The surface covered by this antibody Fv was a patchwork of helix, strand and loop, with hydrophobic side chains lying among charged ones. It belonged to a DUF1795 domain-containing protein from Actinomycetota, of which the sequence may represent a single domain. All structures and binding changes described here were computed, not observed.

Target sequence: MNGRRGVLLLLTIVACSHPSMPRYQPSDLAAIELRPADAPSGLAYVPQFSGDQDLKAFARDDAEQARLAADGFELGNGALFVPADRVSGGRLTARDPIVQGTVAVFSRDEGASASLGRFLDDLRTRQLRGVTDGPPPALGDESYRLEATNADGASVTVLAWRHANLVLVVIGTSFAPASVERLAHLVDARALAAFPSRASV

Starting Fv: VH: EVKLEESGGGLVQPGGSMKLSCAASGFDIDSHRMDWVRQSPEKGLEWVAEIQRLIPFDAIHYAESVKGRFTVSRDDSKSSVYLQMNSLRAEDTGIYYCSGKSYEYWGQGTLVTVSA VL: QVVLTQSPGIMSASPGEKVTITCSASSSVDSIYWFQQKPGTSPKLWIYSTSNLASGVPARFRGSGSGTSYSLTISRMEAEDAATYYCQQSDGDEDTFGGGTKLEIK

Computed backbone of the complex, before any changes:
């Protein structure tokens, strides 16, 4: 029965599961991320709160930093869009139209999937109110749609999905769900084009 | 029962630094706006800074009088909000309150004295 | 920055007397909050969004106003109402508070 502590054997098998499969690299994020030119009408890109994020910048607290490290987080990117008259430090409220796109690369597909699941669980249980799971977008290897309100009663639409080792999220607050979907499809098309085996065939 | 408890105040010389902490219990800080407000006899109540979770983005705003010198932050795993104060001036003297959920909750305050 | 000017700065009222405290804004705001503070304690939210009483606030309190002119009214003064009252706005780039009105019991 001590040989059934073959947790070592299972760990060995997991370590070898995808040694040569193509995957996204941190350098691919520049081709995938939302850009200033992608700004929805009336909104503008906020450079001060957008850009590439290492582990420390991406994690919101020490506990999240530890979990992301264990999942194999390598690099993220956030792109924030707010009303154009607020870009230079104007005050934002939870009822303003706000859009954020996030992409994150992990060393492993399993880590990306675990991170996505934990992010969605946190939204459902702590951050959002009145959560309804909507029809997921037909995007990626797994995808989710949340329709909810924030603590101030403003509408929130979340589209979140994964391609292999890449997590992708688009969130709109007080923003039309169809416009959130349009941005999600834009990012997804870029992700598909950046993945060598899918883009070449 | 909601409770906010500030700590870290005390005496500091001009140009010095100090970090205030606000520990919350009975209240989930990660979904609500948190504020620092100070009070002095000369200026009365004065808003200092806010931090608001706008998913997944934290919107942070400072009063002009403290911008560039003060930094607000939060650690949701510790249910805490912080105010790092640098380059302190005599006019920063006062009682510093932590306030939550758009001023619905207030701590007892912590005294900061900036004096040569 | 929106400057809030409270009037009067200090006043006294007898039990049962009607009390009115005013708050004037330097530019139009959408709403005003009111806070009560007693010596040695932190402020308490008293009235939110101009006219809504916070939890536990007695019905003798009323908030009203619009634009640049707002008021807090106590229909019948009671000894426990003696405190300092502050108005506050959040419509500008910074939250600002009024200078306060100290209400004393005669």
């Amino acid at each position: 029965m001590n040989g059934r502590r073959g947790v070592l054997l299972l760990l060995t098998i997991v370590a070898c599961s995808h040694p040569s499969m193509p995957r996204y690299q941190p350098s691919d994020l520049a081709a995938i991320e939302l850009r200033p030119a992608d700004a929805p009408s009336g909104l503008a890109y906020v450079p001060q709160f957008s850009g590439d994020q290492d582990l420390k910048a991406f994690a919101r607290d020490d506990a999240e930093q530890a979990r992301l490290a264990a999942d194999g987080f390598e690099l993220g990117n956030g792109a924030l869009f707010v009303p154009a008259d607020r870009v230079s430090g104007g005050r934002l409220t939870a009822r303003d139209p706000i859009v954020q796109g996030t992409v994150a690369v992990f060393s492993r597909d399993e880590g990306a999937s675990a991170s996505l699941g934990r992010f969605l669980d946190d939204l459902r249980t702590r951050q959002l109110r009145g959560v309804t799971d909507g029809p997921p977008p037909a995007l990626g290897d797994e995808s989710y749609r949340l329709e909810a309100t924030n603590a101030d009663g403003a509408s929130v639409t979340v589209l979140a999905w994964r391609h292999a080792n890449l997590v992708l999220v688009v969130i709109g607050t007080s923003f039309a769900p169809a416009s959130v979907e349009r941005l999600a499809h834009l990012v997804d098309a870029r992700a598909l084009a950046a993945f060598p085996s899918r883009a070449s065939v | 029962e909601v409770k906010l408890e500030e700590s870290g105040g005390g005496l500091v010389q001009p140009g010095g630094s100090m970090k205030l902490s606000c520990a919350a219990s009975g209240f989930d800080i990660d979904s609500h706006r948190m504020d620092w407000v100070r009070q002095s006899p000369e200026k009365g109540l004065e808003w200092v800074a806010e931090i608001q979770r706008l998913i997944p983005f934290d919107a942070i705003h400072y009063a002009e009088s403290v911008k560039g010198r003060f930094t607000v932050s939060r650690d949701d795993s510790k249910s805490s909000v912080y105010l790092q104060m640098n380059s302190l001036r005599a006019e920063d003297t006062g009682i510093y309150y932590c306030s939550g959920k758009s001023y619905e909750y207030w701590g007892q305050g912590t005294l900061v004295t900036v004096s040569a | 920055q929106v400057v809030l000017t409270q009037s009067p700065g200090i006043m006294s009222a007898s039990p049962g007397e009607k009390v009115t405290i005013t708050c004037s804004a330097s530019s139009s705001v959408d709403s005003i909050y009111w806070f009560q503070q007693k010596p040695g304690t932190s402020p308490k939210l008293w009235i939110y969004s101009t006219s809504n009483l916070a939890s536990g606030v007695p019905a003798r309190f009323r908030g009203s106003g619009s634009g640049t002119s707002y008021s807090l009214t106590i229909s019948r003064m009671e000894a426990e109402d003696a405190a300092t009252y502050y108005c506050q706005q959040s419509d500008g780039d910074e939250d600002t508070f009024g200078g306060g009105t100290k209400l004393e019991i005669k």

Numbering runs sequentially along each chain. H: and L: mark the binder's heavy and light chains, and unprefixed residues are the target's. Each design was compared with the reference, the best design up to that point, beginning with the starting Fv.

L:Ser90Asp, in CDR-L3, was predicted to bind about as well as the reference. The serine had hydrogen-bonded through its backbone to Arg91, in a target loop. Aspartate offered a complementary charge but only grazed that arginine, and it was not adopted.

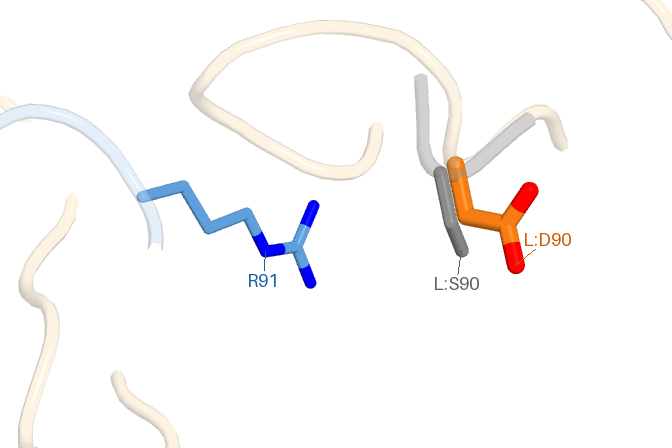
L:Ser90Asp beside Arg91, with the old side chain in gray, the new one in orange and the target in blue. Dashes in these pictures mark polar contacts in a single prediction; the text follows the consensus of the predictions, so the two can differ.

For H:His32Asp with L:Asp95Phe, the model expected binding to fall. H:His32, in CDR-H1, had lightly touched Arg129 and Ala151, while L:Asp95, in CDR-L3, had formed a salt bridge with Arg91. Phenylalanine cannot supply that charge, a plausible cost, but the design could not be placed reliably and neither replacement was isolated.

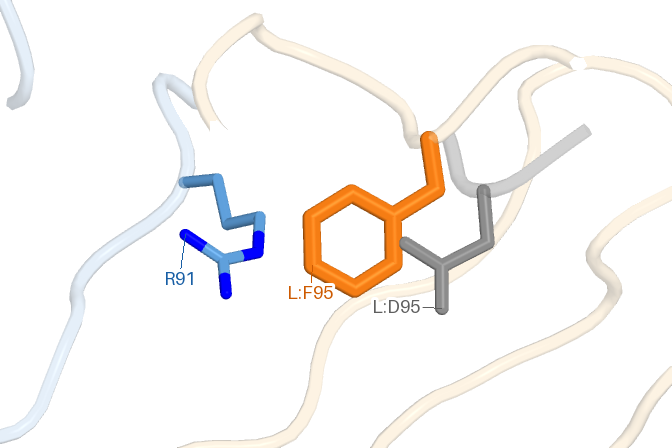
L:Asp95Phe and the target's Arg91.

Pairing H:His32Asp with L:Ser90Glu moved predicted binding downward. Both acids were introduced near target arginines, yet no trustworthy complex emerged. The recurrence of H:His32Asp cast suspicion on it, although its partner could have been responsible each time.

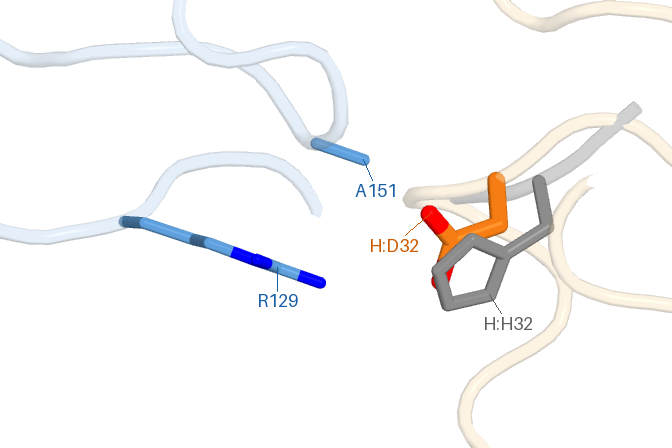
H:His32Asp with Arg129 and Ala151.

L:Asp93Glu, in CDR-L3, retained the reference's predicted affinity. The aspartate had scarcely reached Arg91, whereas the longer glutamate hydrogen-bonded to its backbone. The added bond brought no evident advantage, and the reference stood.

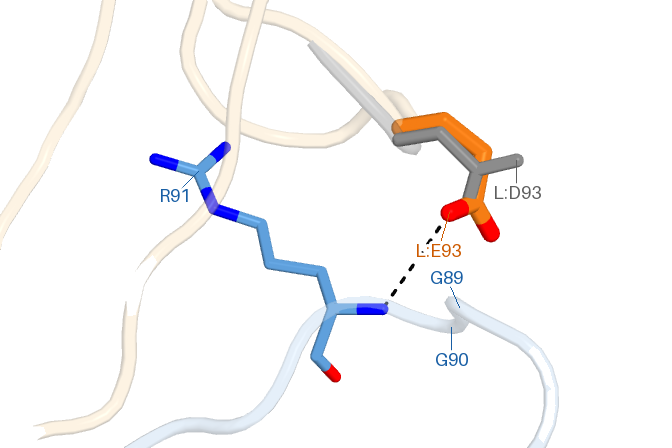
L:Asp93Glu near Gly89, Gly90 and Arg91.

H:Asp28Gly, in CDR-H1, was computed to be equivalent to the reference. The aspartate had only brushed the helical Arg126, and glycine made no lasting contact, so this peripheral side chain appeared dispensable.

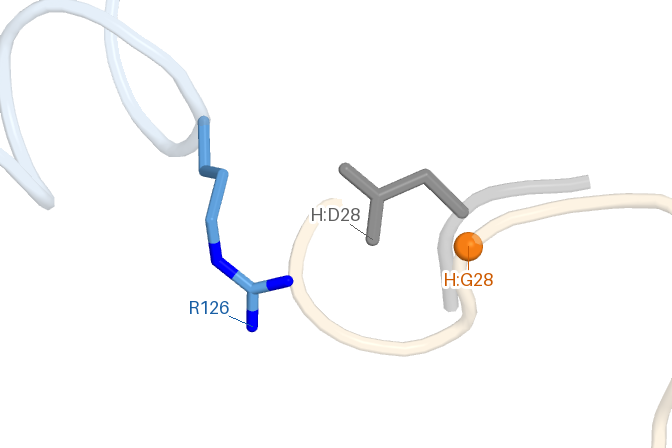
H:Asp28Gly and the target's Arg126.

With H:Phe57Tyr, in CDR-H2, binding was expected to hold. Phenylalanine had rested against Leu80 and Leu92, and tyrosine kept only the Leu80 contact. Either aromatic ring seemed acceptable on this hydrophobic patch, and phenylalanine stayed.

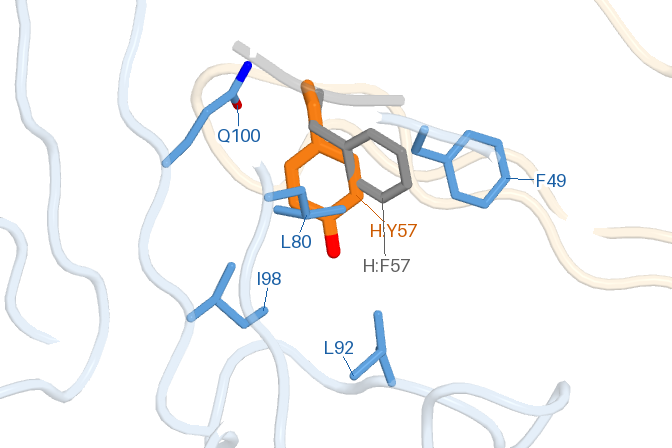
H:Phe57Tyr among Phe49, Leu80, Leu92, Ile98 and Gln100.

H:Asp30Asn with H:Gln52Leu shifted predicted binding in neither direction. In CDR-H1, H:Asp30 had formed a salt bridge with Arg126 while lying near the like-charged Asp122. Neutral asparagine gave up both interactions and lay against Arg126 and Gln127. In CDR-H2, leucine turned the glutamine's glancing contacts with Leu92 and Thr93 into packing, but H:Leu54 lost its packing against Leu92 and Ala94. Gains and losses may have cancelled, and neither replacement was kept.

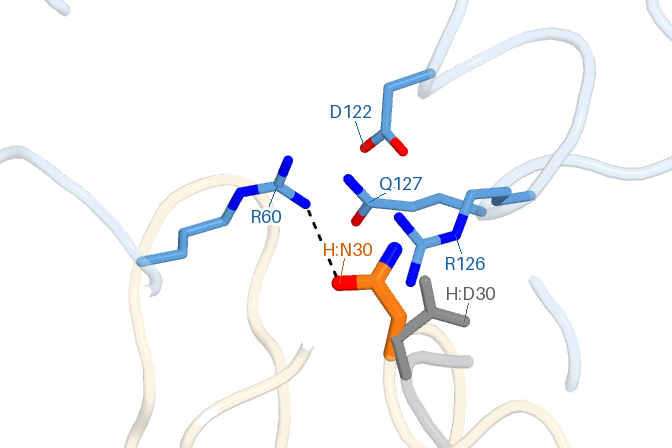
H:Asp30Asn with Arg60, Asp122, Arg126 and Gln127.

H:Asp30Lys left predicted affinity greatly diminished. No dependable pose was found, but the charge reversal put a cation where Arg126 had had an acidic partner. Since neutral asparagine had been tolerated alongside H:Gln52Leu, repulsion or the longer side chain was a likelier cause than loss of the salt bridge alone.

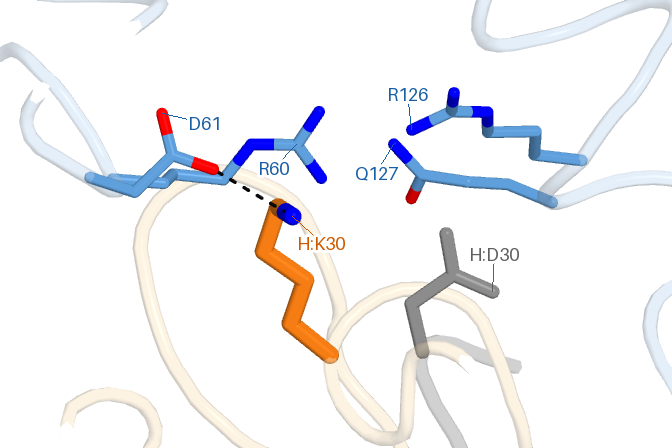
H:Asp30Lys with Arg60, Asp61, Arg126 and Gln127.

H:Leu54Trp with H:Ile55Ala, both in CDR-H2, was modelled as far weaker than the reference. The leucine had fitted against Leu92, Thr93, Ala94 and Ile98, and the isoleucine against Leu123, Gln127 and Leu128. Tryptophan may have crowded the first site, or alanine left the second underfilled. With both changed and the pose uncertain, these possibilities could not be separated.

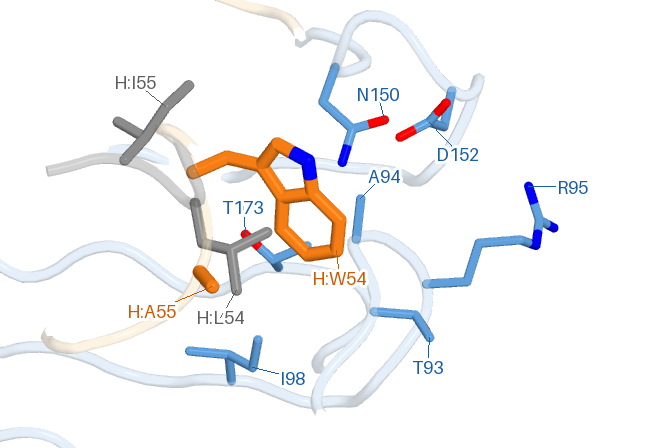
H:Leu54Trp and H:Ile55Ala laid onto the earlier design's pose, near Thr93, Ala94, Ile98 and Asp152.

For H:Pro56Lys, in CDR-H2, the model expected binding to rise sharply. Proline had leaned on Gln100, whereas lysine reached Phe119 on a target helix. H:Ile55 also gained Phe119 while losing Gln127, and H:Phe57 took up the contact with Gln100. The long aliphatic stem of lysine can lie against an aromatic ring, and removing proline's constraint may have let the loop settle more closely. This design became the reference.

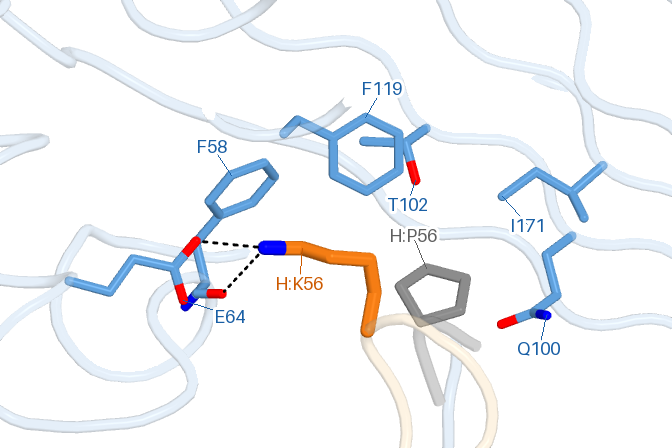
H:Pro56Lys with Phe58, Glu64, Gln100, Thr102, Phe119 and Ile171.

H:Arg53Tyr with L:Ile32Met moved predicted binding upward. In CDR-H2, the arginine had pressed against Arg60, positive against positive. Tyrosine kept that packing without the repulsion and extended it to Gln127. H:Ile55 regained Gln127 and made a backbone hydrogen bond to Gln100, while H:Ser31 exchanged its bond to Arg129 for one to the Arg126 backbone. Neither residue at L:32, in CDR-L1, touched the target steadily, so tyrosine was the likelier contributor, though it was not tested alone. Both replacements entered the reference.

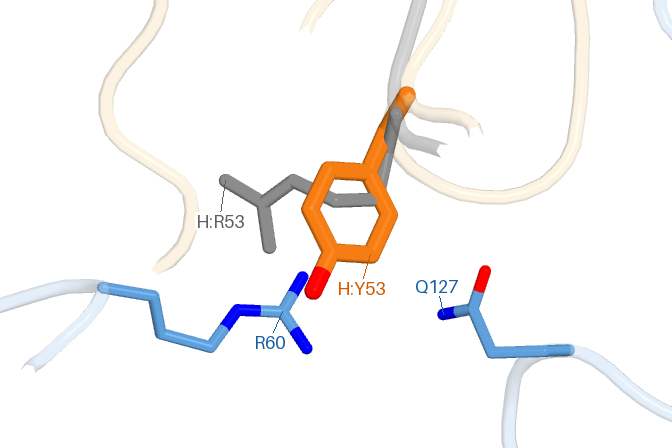
H:Arg53Tyr with Arg60 and Gln127.

H:Tyr53Phe greatly reduced predicted affinity. Without the hydroxyl, the ring no longer held against Arg60 and Gln127. The hydrogen bonds from H:Asp30 to Gln127 and from the H:Leu54 backbone to Gln100 disappeared too, despite a new salt bridge between H:Lys56 and Glu64. The hydroxyl may have suited the ring to its polar surroundings, although no specific bond explained so large an effect. Tyrosine stayed.

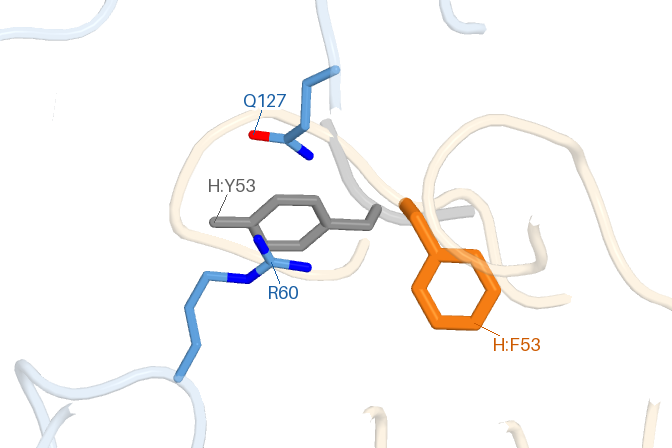
H:Tyr53Phe with Arg60 and Gln127.

H:Leu54Ile with H:Lys56Ile was computed to be weaker than the reference. H:Ile54 preserved the leucine's contacts and added Ile98. H:Ile56 still met Phe119 and added Gln100, but lacked the hydrogen bond that lysine made to the Phe58 backbone in the reference. That loss, or the stiffness of β-branched residues in the loop, may have outweighed the extra packing. Neither replacement was isolated, and neither was kept.

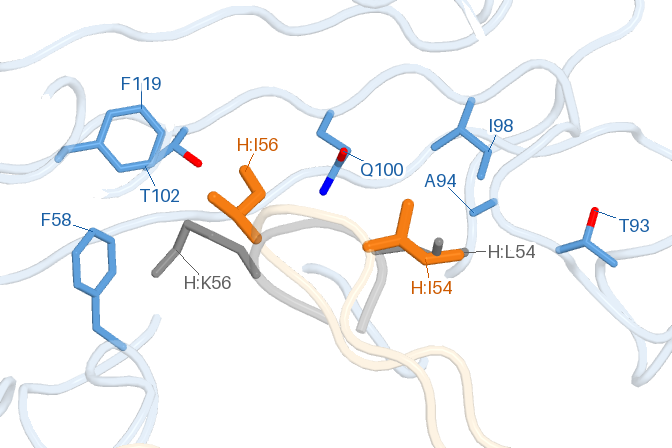
H:Leu54Ile and H:Lys56Ile with Phe58, Thr93, Ala94, Ile98, Gln100 and Phe119.

For L:Gly92Ser with L:Asp93Glu, both in CDR-L3, binding was expected to hold. Serine made a backbone hydrogen bond to Arg91, which the glycine had only skimmed in this reference. Glutamate, like the aspartate, remained marginal, brushing Gly90 and Arg91. The reference was unchanged.

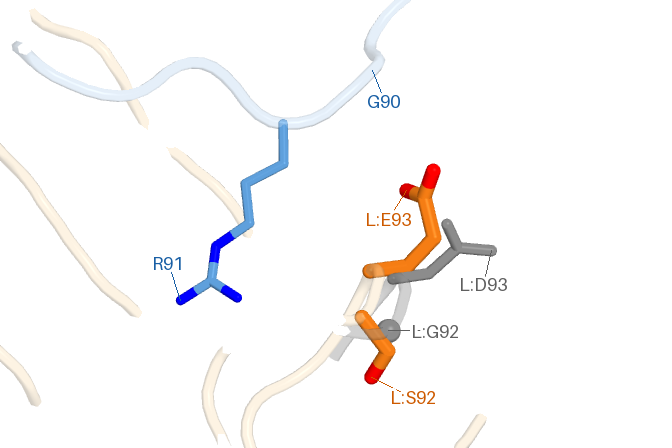
L:Gly92Ser and L:Asp93Glu beside Gly90 and Arg91.

L:Asp93Glu alone, now on the updated reference, left predicted binding level. Both acids merely grazed Arg91, and the hydrogen bond modelled earlier did not recur, suggesting that it had been incidental.

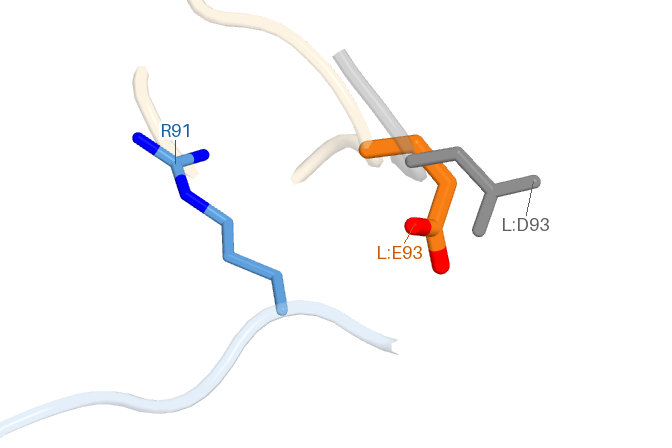
L:Asp93Glu and the target's Arg91.

L:Ser90Asp with L:Gly92Ser preserved the reference's predicted affinity. The backbone hydrogen bond to Arg91 was lost at L:90 and gained at L:92. The loop seemed able to meet the arginine in either way, and the pair was not adopted.

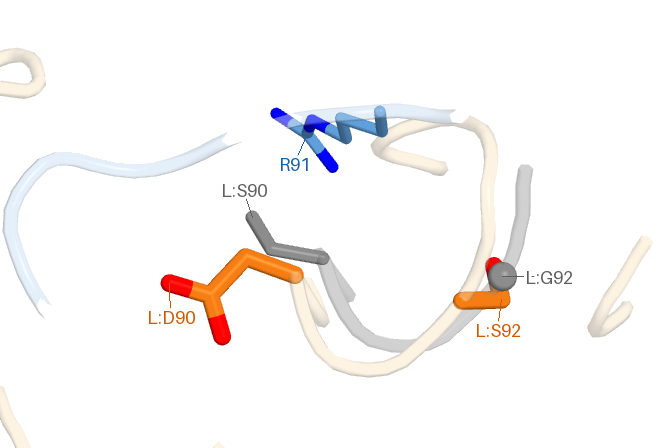
L:Ser90Asp and L:Gly92Ser beside Arg91.

The best design overall therefore carried H:Arg53Tyr, H:Pro56Lys and L:Ile32Met. It was predicted to bind far more strongly than the starting Fv, with a confidently modelled interface.

Final Fv: VH: EVKLEESGGGLVQPGGSMKLSCAASGFDIDSHRMDWVRQSPEKGLEWVAEIQYLIKFDAIHYAESVKGRFTVSRDDSKSSVYLQMNSLRAEDTGIYYCSGKSYEYWGQGTLVTVSA VL: QVVLTQSPGIMSASPGEKVTITCSASSSVDSMYWFQQKPGTSPKLWIYSTSNLASGVPARFRGSGSGTSYSLTISRMEAEDAATYYCQQSDGDEDTFGGGTKLEIK

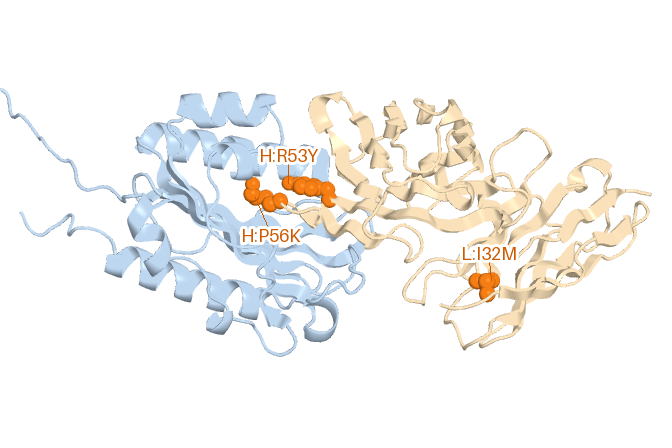
The final complex, with the target in pale blue, the binder in pale orange and the side chains that differ from the start as orange spheres.

The predictions favored an interface built around CDR-H2. They preferred tyrosine at H:53, against Arg60 and Gln127, and lysine at H:56, long enough to lie along Phe119 and polar enough to bond to the Phe58 backbone. Leucine at H:54 and isoleucine at H:55 supplied medium-sized hydrophobic side chains while their backbones bonded to Gln100, and an aromatic ring at H:57 covered Leu80. Around this core, acids met the target's arginines: H:Asp30 paired with Arg60 and Arg126, H:Asp76 with Arg60, and H:Glu50 and L:Asp95 with Arg91.

The changes to avoid, on these predictions, were lysine at H:30, phenylalanine at H:53 and a return to proline at H:56. Evidence from paired replacements also argued against an acid at H:32, phenylalanine at L:95, glutamate at L:90, and either tryptophan with alanine at H:54 and H:55 or isoleucines at both H:54 and H:56. Small changes at L:90, L:92 and L:93 were tolerated but offered no predicted gain.